Minibinder substitutions against Pseudonocardia GlcG

Target, the GlcG protein from Pseudonocardia: MCNRFASVNAQPTEKEGLMNQSSALTVDLALQLVRSTLEIAAAETTGVAVVVVDSGGRVVSGARADGVGWVNWEVATRKAVAAATLGAPTHAVRAMASEDPVLAAAVDGVEQVLVVPGGFPVRAGDATVGGIGIAGGHYTQDQQIGEKALAAAASS

Starting design, an 82-residue minibinder: SEEEKEKFIKKVKEAIEKIREKYEKGEAKGVKEEIKVGDREITIYPLANNIIFVYQKGKKQELFVMPIKEDPDELLEFLKKN

Folding the sequences together gives this model.
């Protein structure tokens, strides 16, 4: 599946129908990731929003911790979409972009994505089947929470 | 010109294959291919299991992402038309 972002504000497009749920991501895994993220963030006294999307960038699950504002849901969603569609953690893409102005302009110009630490692809083997985004703490905390949540899911 | 476009597309195909060879060898990290023919530029970055393309012509810029092992037909069709 090739994702295209024309003039840096086009959405990824593909042949899609009712039967082409393009993700092997199960709702059970998506809910597990949300619960684990909230538990890990709470244990670190950090309120976050967490959003899990499928490979097409559509929300499968999500939650905001009590007291976390709506803006964090929007930020988490864009991080999740970025990771799902770029196929890499948003901190890895940001590291590349910080040293390459062409890449920075390209990714920063896409409205639907946000290349800030706290976004991670959800994988099945080599395939990206979705993305998870976390927002609410400092972006390095968001990243660490996401890493722990994914590690916990892989152990279960 | 049409000749410049054909030359550009040929170089893009060669760069994709070069990147795939490095990927299969585990040597793709940090690789970047830059191609410019006339007013067309494309920068190509392997990242994880994907290739990112940043295409530029004049003031237009297009971002593409494809799985590194998949056929680049959509990208090549775009380049033929632009």
């Amino acid at each position: 599946m090739c994702n295209r972002f024309a003039s840096v504000n086009a959405q990824p497009t593909e042949k899609e129908g009712l039967m082409n749920q393009s993700s092997a991501l199960t709702v059970d895994l998506a809910l597990q990731l949300v619960r684990s993220t909230l538990e890990i963030a709470a244990a670190e006294t950090t309120g976050v929003a967490v959003v899990v999307v499928d490979s097409g960038g559509r929300v499968v699950s999500g939650a905001r911790a009590d007291g976390v504002g709506w803006v964090n849901w929007e930020v988490a969603t864009r991080k999740a979409v970025a990771a799902a569609t770029l196929g890499a953690p948003t901190h890895a893409v940001r590291a590349m972009a910080s040293e390459d102005p062409v890449l920075a302009a390209a990714v920063d110009g896409v409205e639907q994505v946000l290349v800030v630490p706290g976004g991670f692809p959800v994988r099945a083997g080599d395939a990206t089947v979705g993305g998870i985004g976390i927002a609410g703490g400092h972006y390095t905390q968001d990243q660490q929470i996401g890493e722990k949540a994914l590690a916990a899911a892989a152990s279960s | 010109s049409e000749e410049e476009k054909e030359k550009f597309i040929k170089k893009v195909k060669e760069a994709i294959e070069k990147i795939r060879e490095k990927y299969e060898k585990g040597e793709a990290k940090g690789v970047k291919e830059e191609i410019k023919v006339g007013d067309r530029e494309i920068t190509i970055y392997p990242l994880a299991n994907n290739i990112i393309f940043v295409y530029q012509k004049g003031k237009k810029q297009e971002l593409f992402v494809m799985p590194i092992k998949e056929d680049p037909d959509e990208l090549l069709e775009f380049l033929k038309k632009n």

In the starting model, the binder's fourth strand (Q61 to P67) ran along the target's N-terminal segment, M1 to S7, pairing with it through backbone hydrogen bonds. The binder's second and third strands faced a largely hydrophobic target patch that included L86, A88, V93, M96, V102, L103 and A106, with the acidic D100 alongside. All structures and effects on binding described here were computed from predicted interfaces, not measured. Each design was compared with the current lead, initially the starting design.

L63F/E74D was predicted to destabilize the complex severely. Binder L63 had paired its backbone with target F5 and packed against that ring, while binder E74 had touched target C2. The variant could not be placed reliably. A bulkier residue at 63 may have crowded the strand pairing, but the shorter acid at 74 could also have contributed.

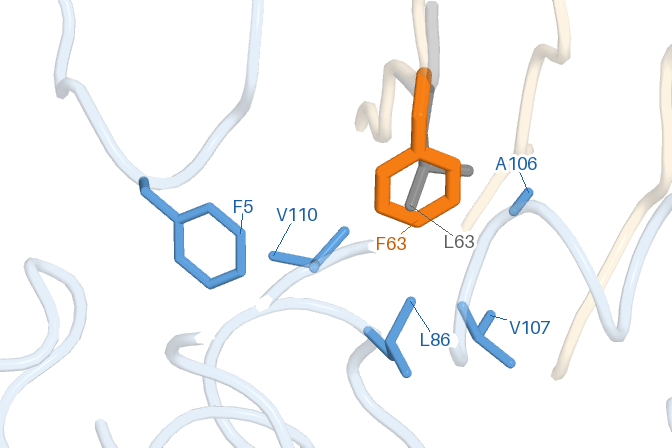
L63F near target F5, L86, A106 and V107, with the old side chain in gray, the new one in orange and target residues in blue. Dashes in these pictures mark polar contacts in a single prediction; the discussion ignores those that don't recur across predictions.

N50L gave a much poorer predicted binder. Binder N50 had hydrogen-bonded to the backbone of target L86, which a leucine side chain cannot do. No dependable model of the new complex emerged, but the result suggested that this spot needed a polar group despite its hydrophobic surroundings.

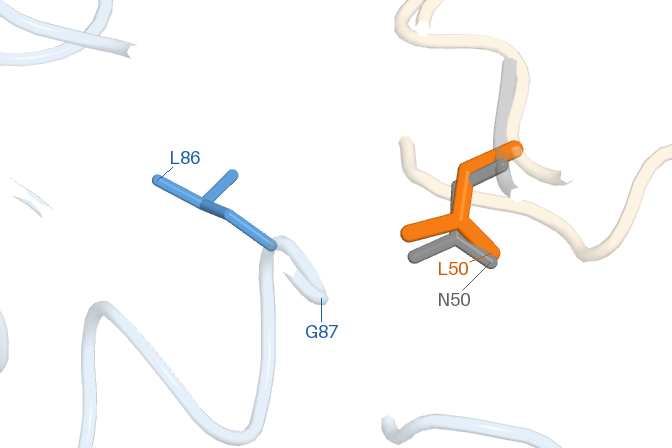
N50L beside target L86 and G87.

With F64S, predicted affinity was lower. The ring of binder F64 had lain against target C2 and R4, and the variant's position on the target was uncertain. Serine is small and polar, so it probably left that stretch of the target without a packing surface.

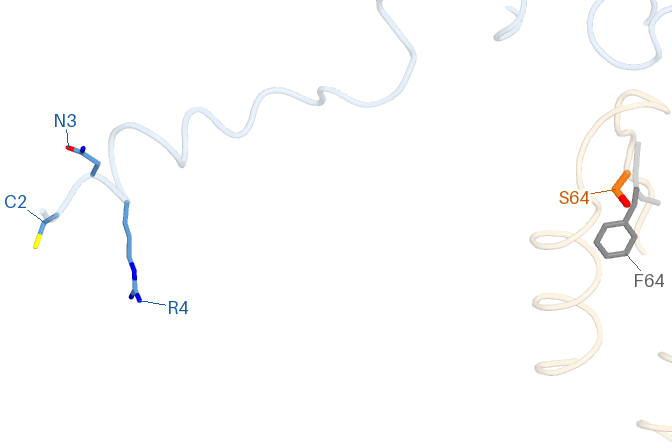
F64S with target C2, N3 and R4.

F78H left predicted binding about the same. Binder F78 had packed against target R4, whereas the histidine met target F5 in a shifted pose. Binder E62 lost its salt bridge to target R4 and its packing on A6, and binder L63 lost its backbone bond to target F5. New contacts, from binder L63 to target V107 and binder F64 to target S7, may have offset these losses. The substitution was not kept.

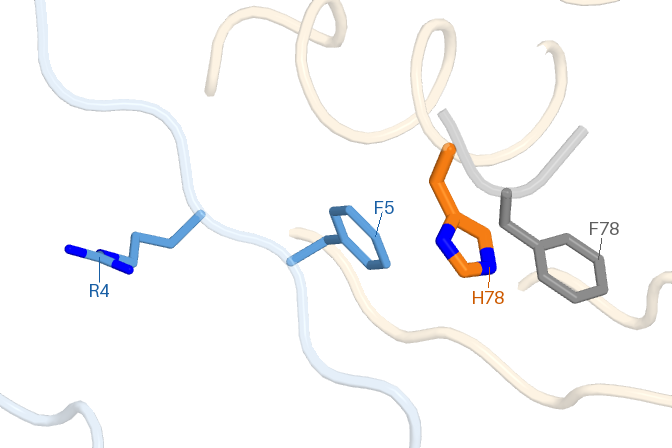
F78H next to target R4 and F5.

F64S/P67V was predicted to weaken binding. Besides removing the ring that had covered target C2 and R4, it replaced binder P67, which had rested on target M1. The binding mode was unresolved. F64S alone had produced a similar setback, so valine offered no evident rescue.

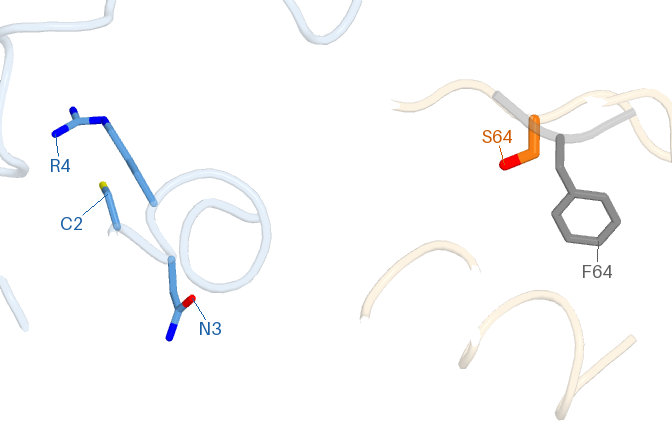
The F64S substitution of this pair, with target C2, N3 and R4.

V65M lowered predicted affinity sharply. Binder V65 had joined the two parts of the site, its backbone bonding to target N3 and its side chain touching target L86. The variant had no trustworthy placement. Valine is compact and favors strands, and the longer, more flexible methionine may have fitted this junction poorly.

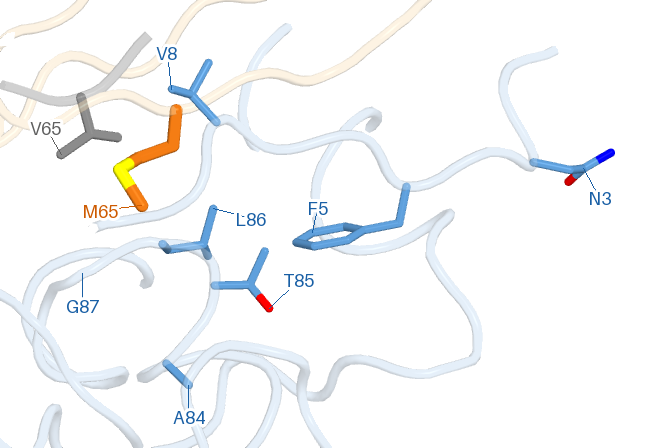
V65M among target N3, F5, T85 and L86.

Y45R was a poorer predicted binder. Binder Y45 had packed against target M96, D100 and L103 while also hydrogen-bonding to D100. Arginine could in principle pair with that aspartate, but no clear pose was found. The likely cost was the aromatic ring, which suited the nonpolar methionine and leucine better than a charged side chain would.

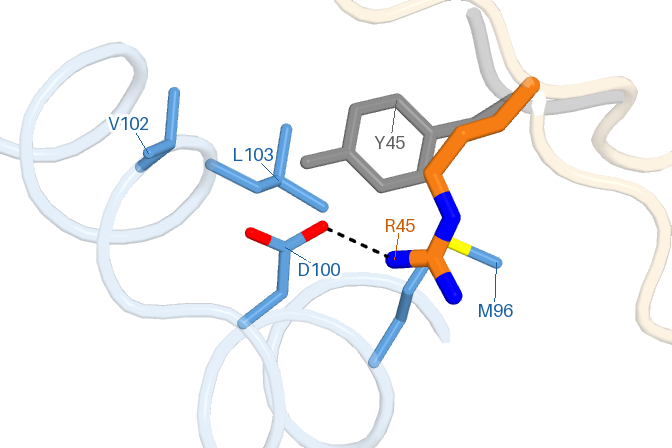
Y45R facing target M96, D100, V102 and L103.

E62P/E70D was predicted to weaken binding greatly. Binder E62 had formed a salt bridge with target R4 and had both packed on A6 and bonded to its backbone. Binder E70 had bonded to the backbone of target M1. The new arrangement was uncertain. Proline lacks a backbone NH and tends to disrupt strands, making it a plausible cause, although the shorter reach of aspartate was not tested separately.

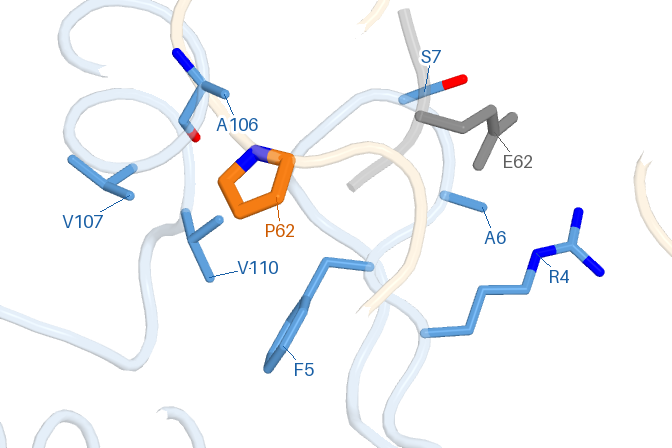
E62P, with the variant laid onto the earlier design's pose near target R4, F5, A6 and S7.

For E62Y, predicted affinity was essentially unchanged. The tyrosine made no lasting contact in place of the glutamate's interactions with target R4 and A6. The backbone bonds from binder L63 and V65 to target F5 and N3 also disappeared, as did the packing of binder F64 on target R4. The contacts did not explain why these losses cost so little. The starting design remained the current lead.

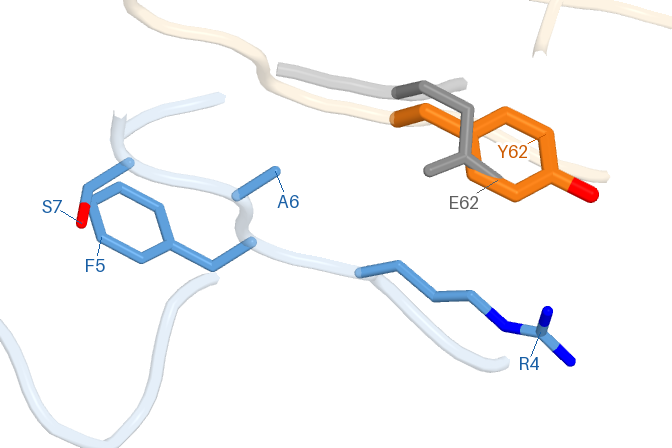
E62Y alongside target R4, F5, A6 and S7.

L47K/M66F was predicted to be strongly destabilizing to the complex. Binder L47 had sat against target A88, V93 and M96, and binder M66 against target C2. The variant could not be positioned with confidence. Putting a charged lysine on that nonpolar patch was probably costly, though the rigid ring at 66 may have shared the blame.

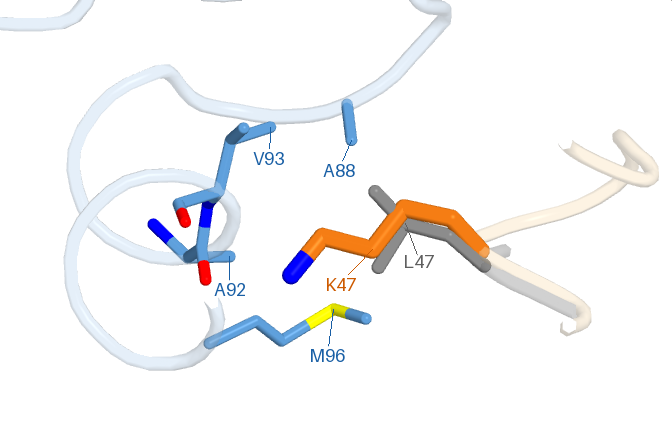
L47K, with the variant laid onto the earlier design's pose beside target A88, V93 and M96.

K32R/F64Q made a far poorer predicted binder. Binder K32 had formed a salt bridge with target D100, and arginine kept the necessary charge, though in a different shape. Glutamine, like serine earlier, replaced the ring of binder F64 on target C2 and R4 with a polar group. That fitted a preference for a ring at 64, but with no reliable structure and no test of K32R alone, the effects could not be separated.

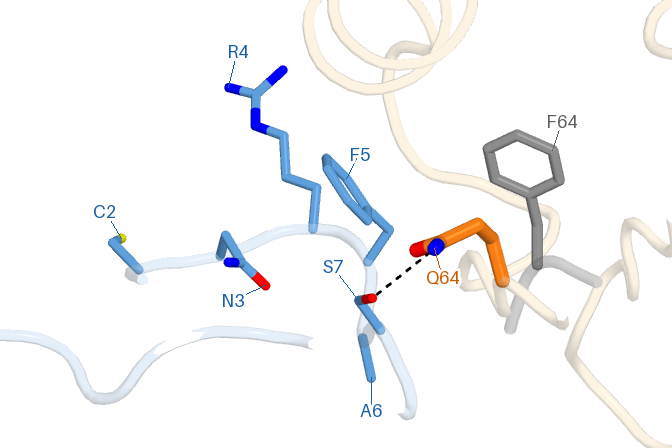
F64Q near the target segment from C2 to S7.

With V65F, predicted affinity fell steeply. Phenylalanine replaced the binder valine that had paired with target N3 and touched target L86, and no convincing pose resulted. Since methionine had fared similarly, the position seemed to have little room for a larger side chain, even a hydrophobic one.

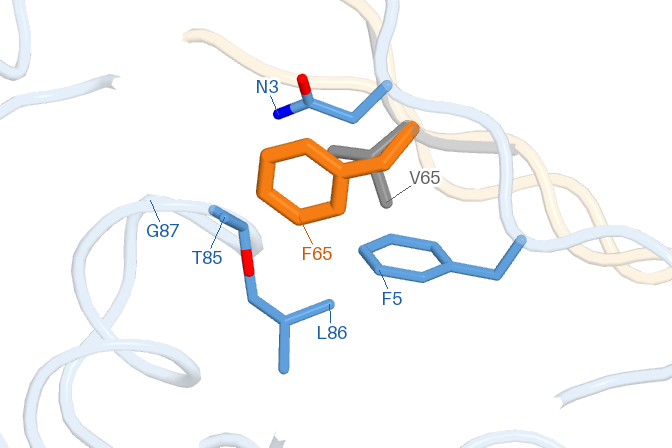
V65F, with the variant laid onto the earlier design's pose near target N3, F5 and L86.

I52L/L75F was predicted to strengthen binding greatly and became the current lead. Binder I52 had only grazed target L103, and leucine brushed both L86 and L103. In the binder's second helix, L75 had made no persistent contact, whereas phenylalanine packed against target F5. The pose shifted: binder E62 left target R4 and A6 to hydrogen-bond with S7 and pack on N9, and binder L63 now paired with target V8. Binder A48 reached target A88, while binder V54 lost target V102. The new aromatic contact may have favored this realignment of the target's N-terminal segment, but neither substitution was tested alone.

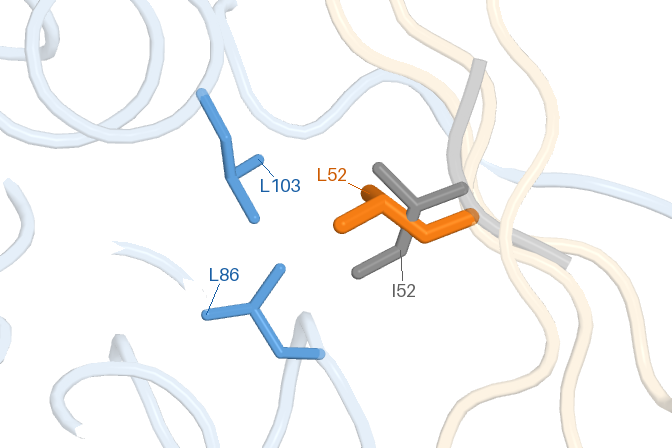
I52L with target L86 and L103.

E62L, made on this new lead, was predicted to destabilize the complex substantially. The binder's glutamate had engaged target S7 and N9, but leucine packed on R4 as the pose moved again. Binder L63 lost its backbone bonds to target V8 and N9 and its packing on V8, returning to F5. The glutamate's hydrogen bond may have helped hold the new alignment, which would explain why replacing it mattered here while E62Y had been tolerated in the starting design.

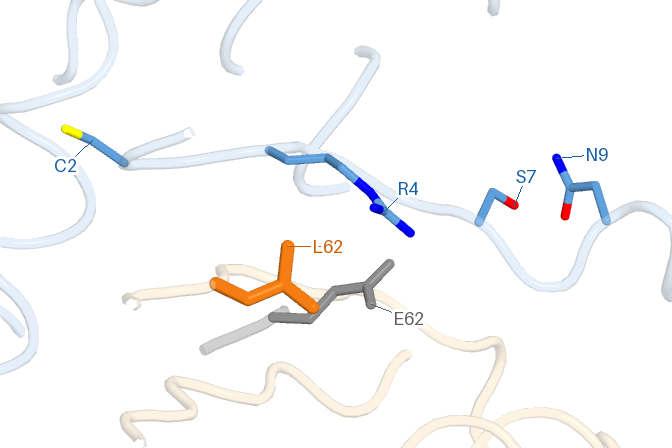
E62L with target C2, R4, S7 and N9.

K57P lowered predicted affinity. Neither lysine nor proline at this position in the binder's third strand contacted the target consistently, so the interface offered no explanation. Proline may have disturbed the binder's own sheet.

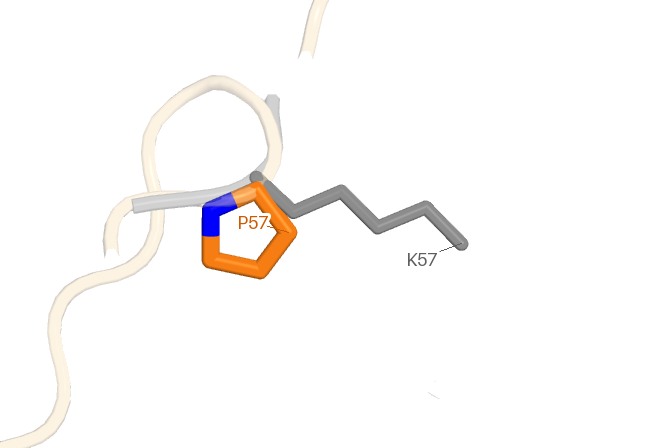
K57P, with no target residue close enough to be drawn.

T43H was predicted to stabilize the complex and was carried forward with I52L/L75F as the current lead. Binder T43, in the second strand, had made no regular contact, but the larger histidine reached target V102. Binder L52, V54 and V65 also gained packing on target L86, V102 and V8, respectively, while binder A48 and L63 lost their packing on target A88 and A106. The ring probably helped by extending coverage of the hydrophobic patch.

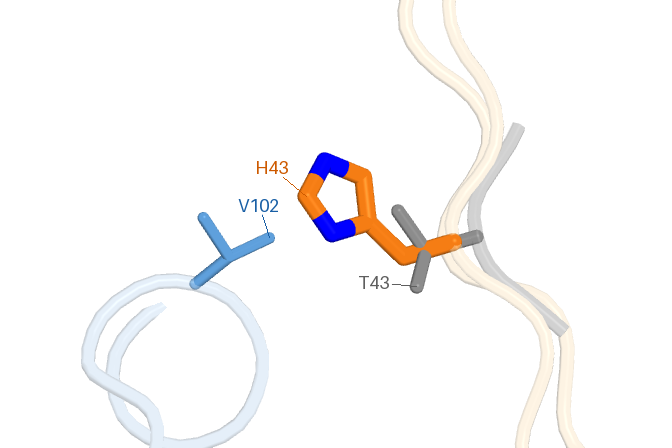
T43H beside target V102.

P46I gave a poorer predicted binder. Both the binder's proline and the isoleucine made only glancing contact with target M96. Elsewhere, binder L52 lost its packing on target L86, and binder E74 lost its packing and salt bridge with target R4. The effect therefore appeared indirect, perhaps because proline had shaped the strand carrying Y45 and L47.

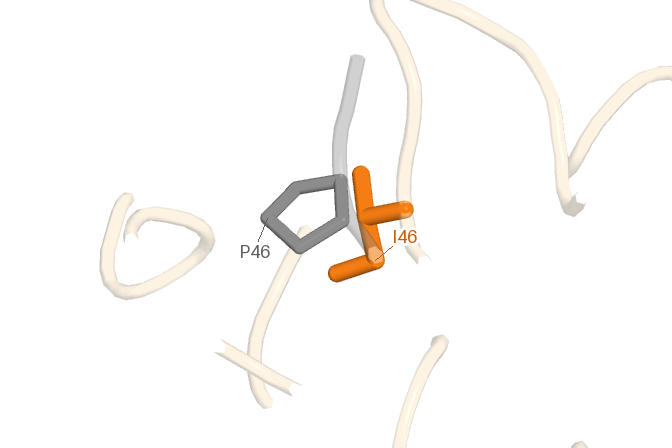
P46I, shown without target residues because none was near enough.

E70K was predicted to weaken binding. Binder E70 had packed against target R4 and formed a salt bridge with it, whereas lysine found no stable partner. The pose shifted, bringing binder V65 onto target L86 but separating binder L52 from that leucine and binder E62 from target S7 and N9. Reversing the charge probably turned attraction to the arginine into repulsion.

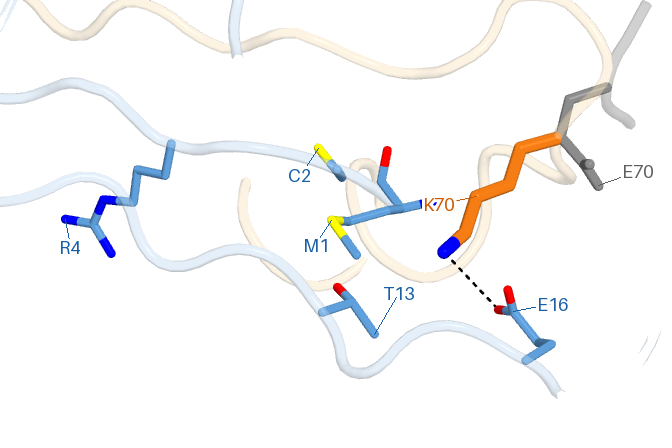
E70K with target M1, C2, R4, T13 and E16.

The best design overall carried T43H/I52L/L75F and was a far better predicted binder than the starting design, with a confidently modelled interface.

Final design: SEEEKEKFIKKVKEAIEKIREKYEKGEAKGVKEEIKVGDREIHIYPLANNILFVYQKGKKQELFVMPIKEDPDEFLEFLKKN

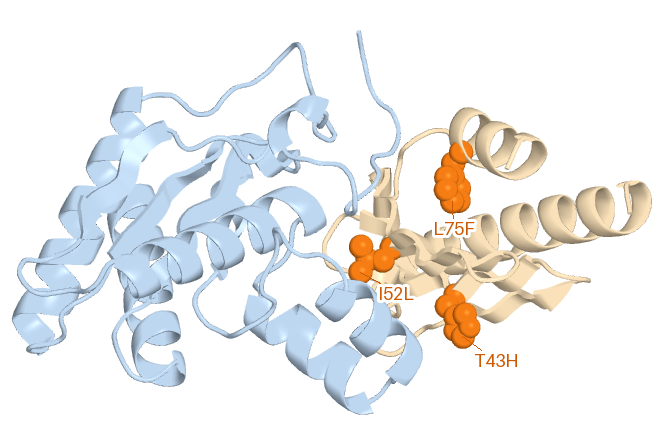
The whole final complex, with the target in pale blue, the binder in pale orange and side chains that differ from the start as orange spheres.

The predictions favored a binder that paired a strand with the target's N-terminal segment while covering the neighboring hydrophobic patch. In the final model, binder L63 and V65 made backbone bonds to target V8 and A6, and binder E62 hydrogen-bonded to target S7. Target F5 was met by aromatic and nonpolar side chains, namely binder F64, M66, F75 and F78. Target R4 was met by acids, binder E70, D71 and E74.

On the patch, the predictions favored rings and aliphatic side chains: binder H43 on target V102, Y45 on M96 and L103, L47 on A88 and V93, L52 on L86, and V54 on V102, L103 and A106. Polar contacts accompanied them, from binder K32 and Y45 to target D100, and from binder N50 and N49 to the backbones of target L86 and D126. Several of these positions were never varied alone, so their roles rested mainly on the modelled structure.

The predictions disfavored enlarging binder V65, putting a polar residue at 64, placing leucine at 50 or, in the final alignment, at 62, and introducing positive charge at 45 or 70. They also went against replacing P46 with isoleucine or putting proline at 57. Lysine at 47 and proline at 62 looked unfavorable too, though each was seen only with another substitution.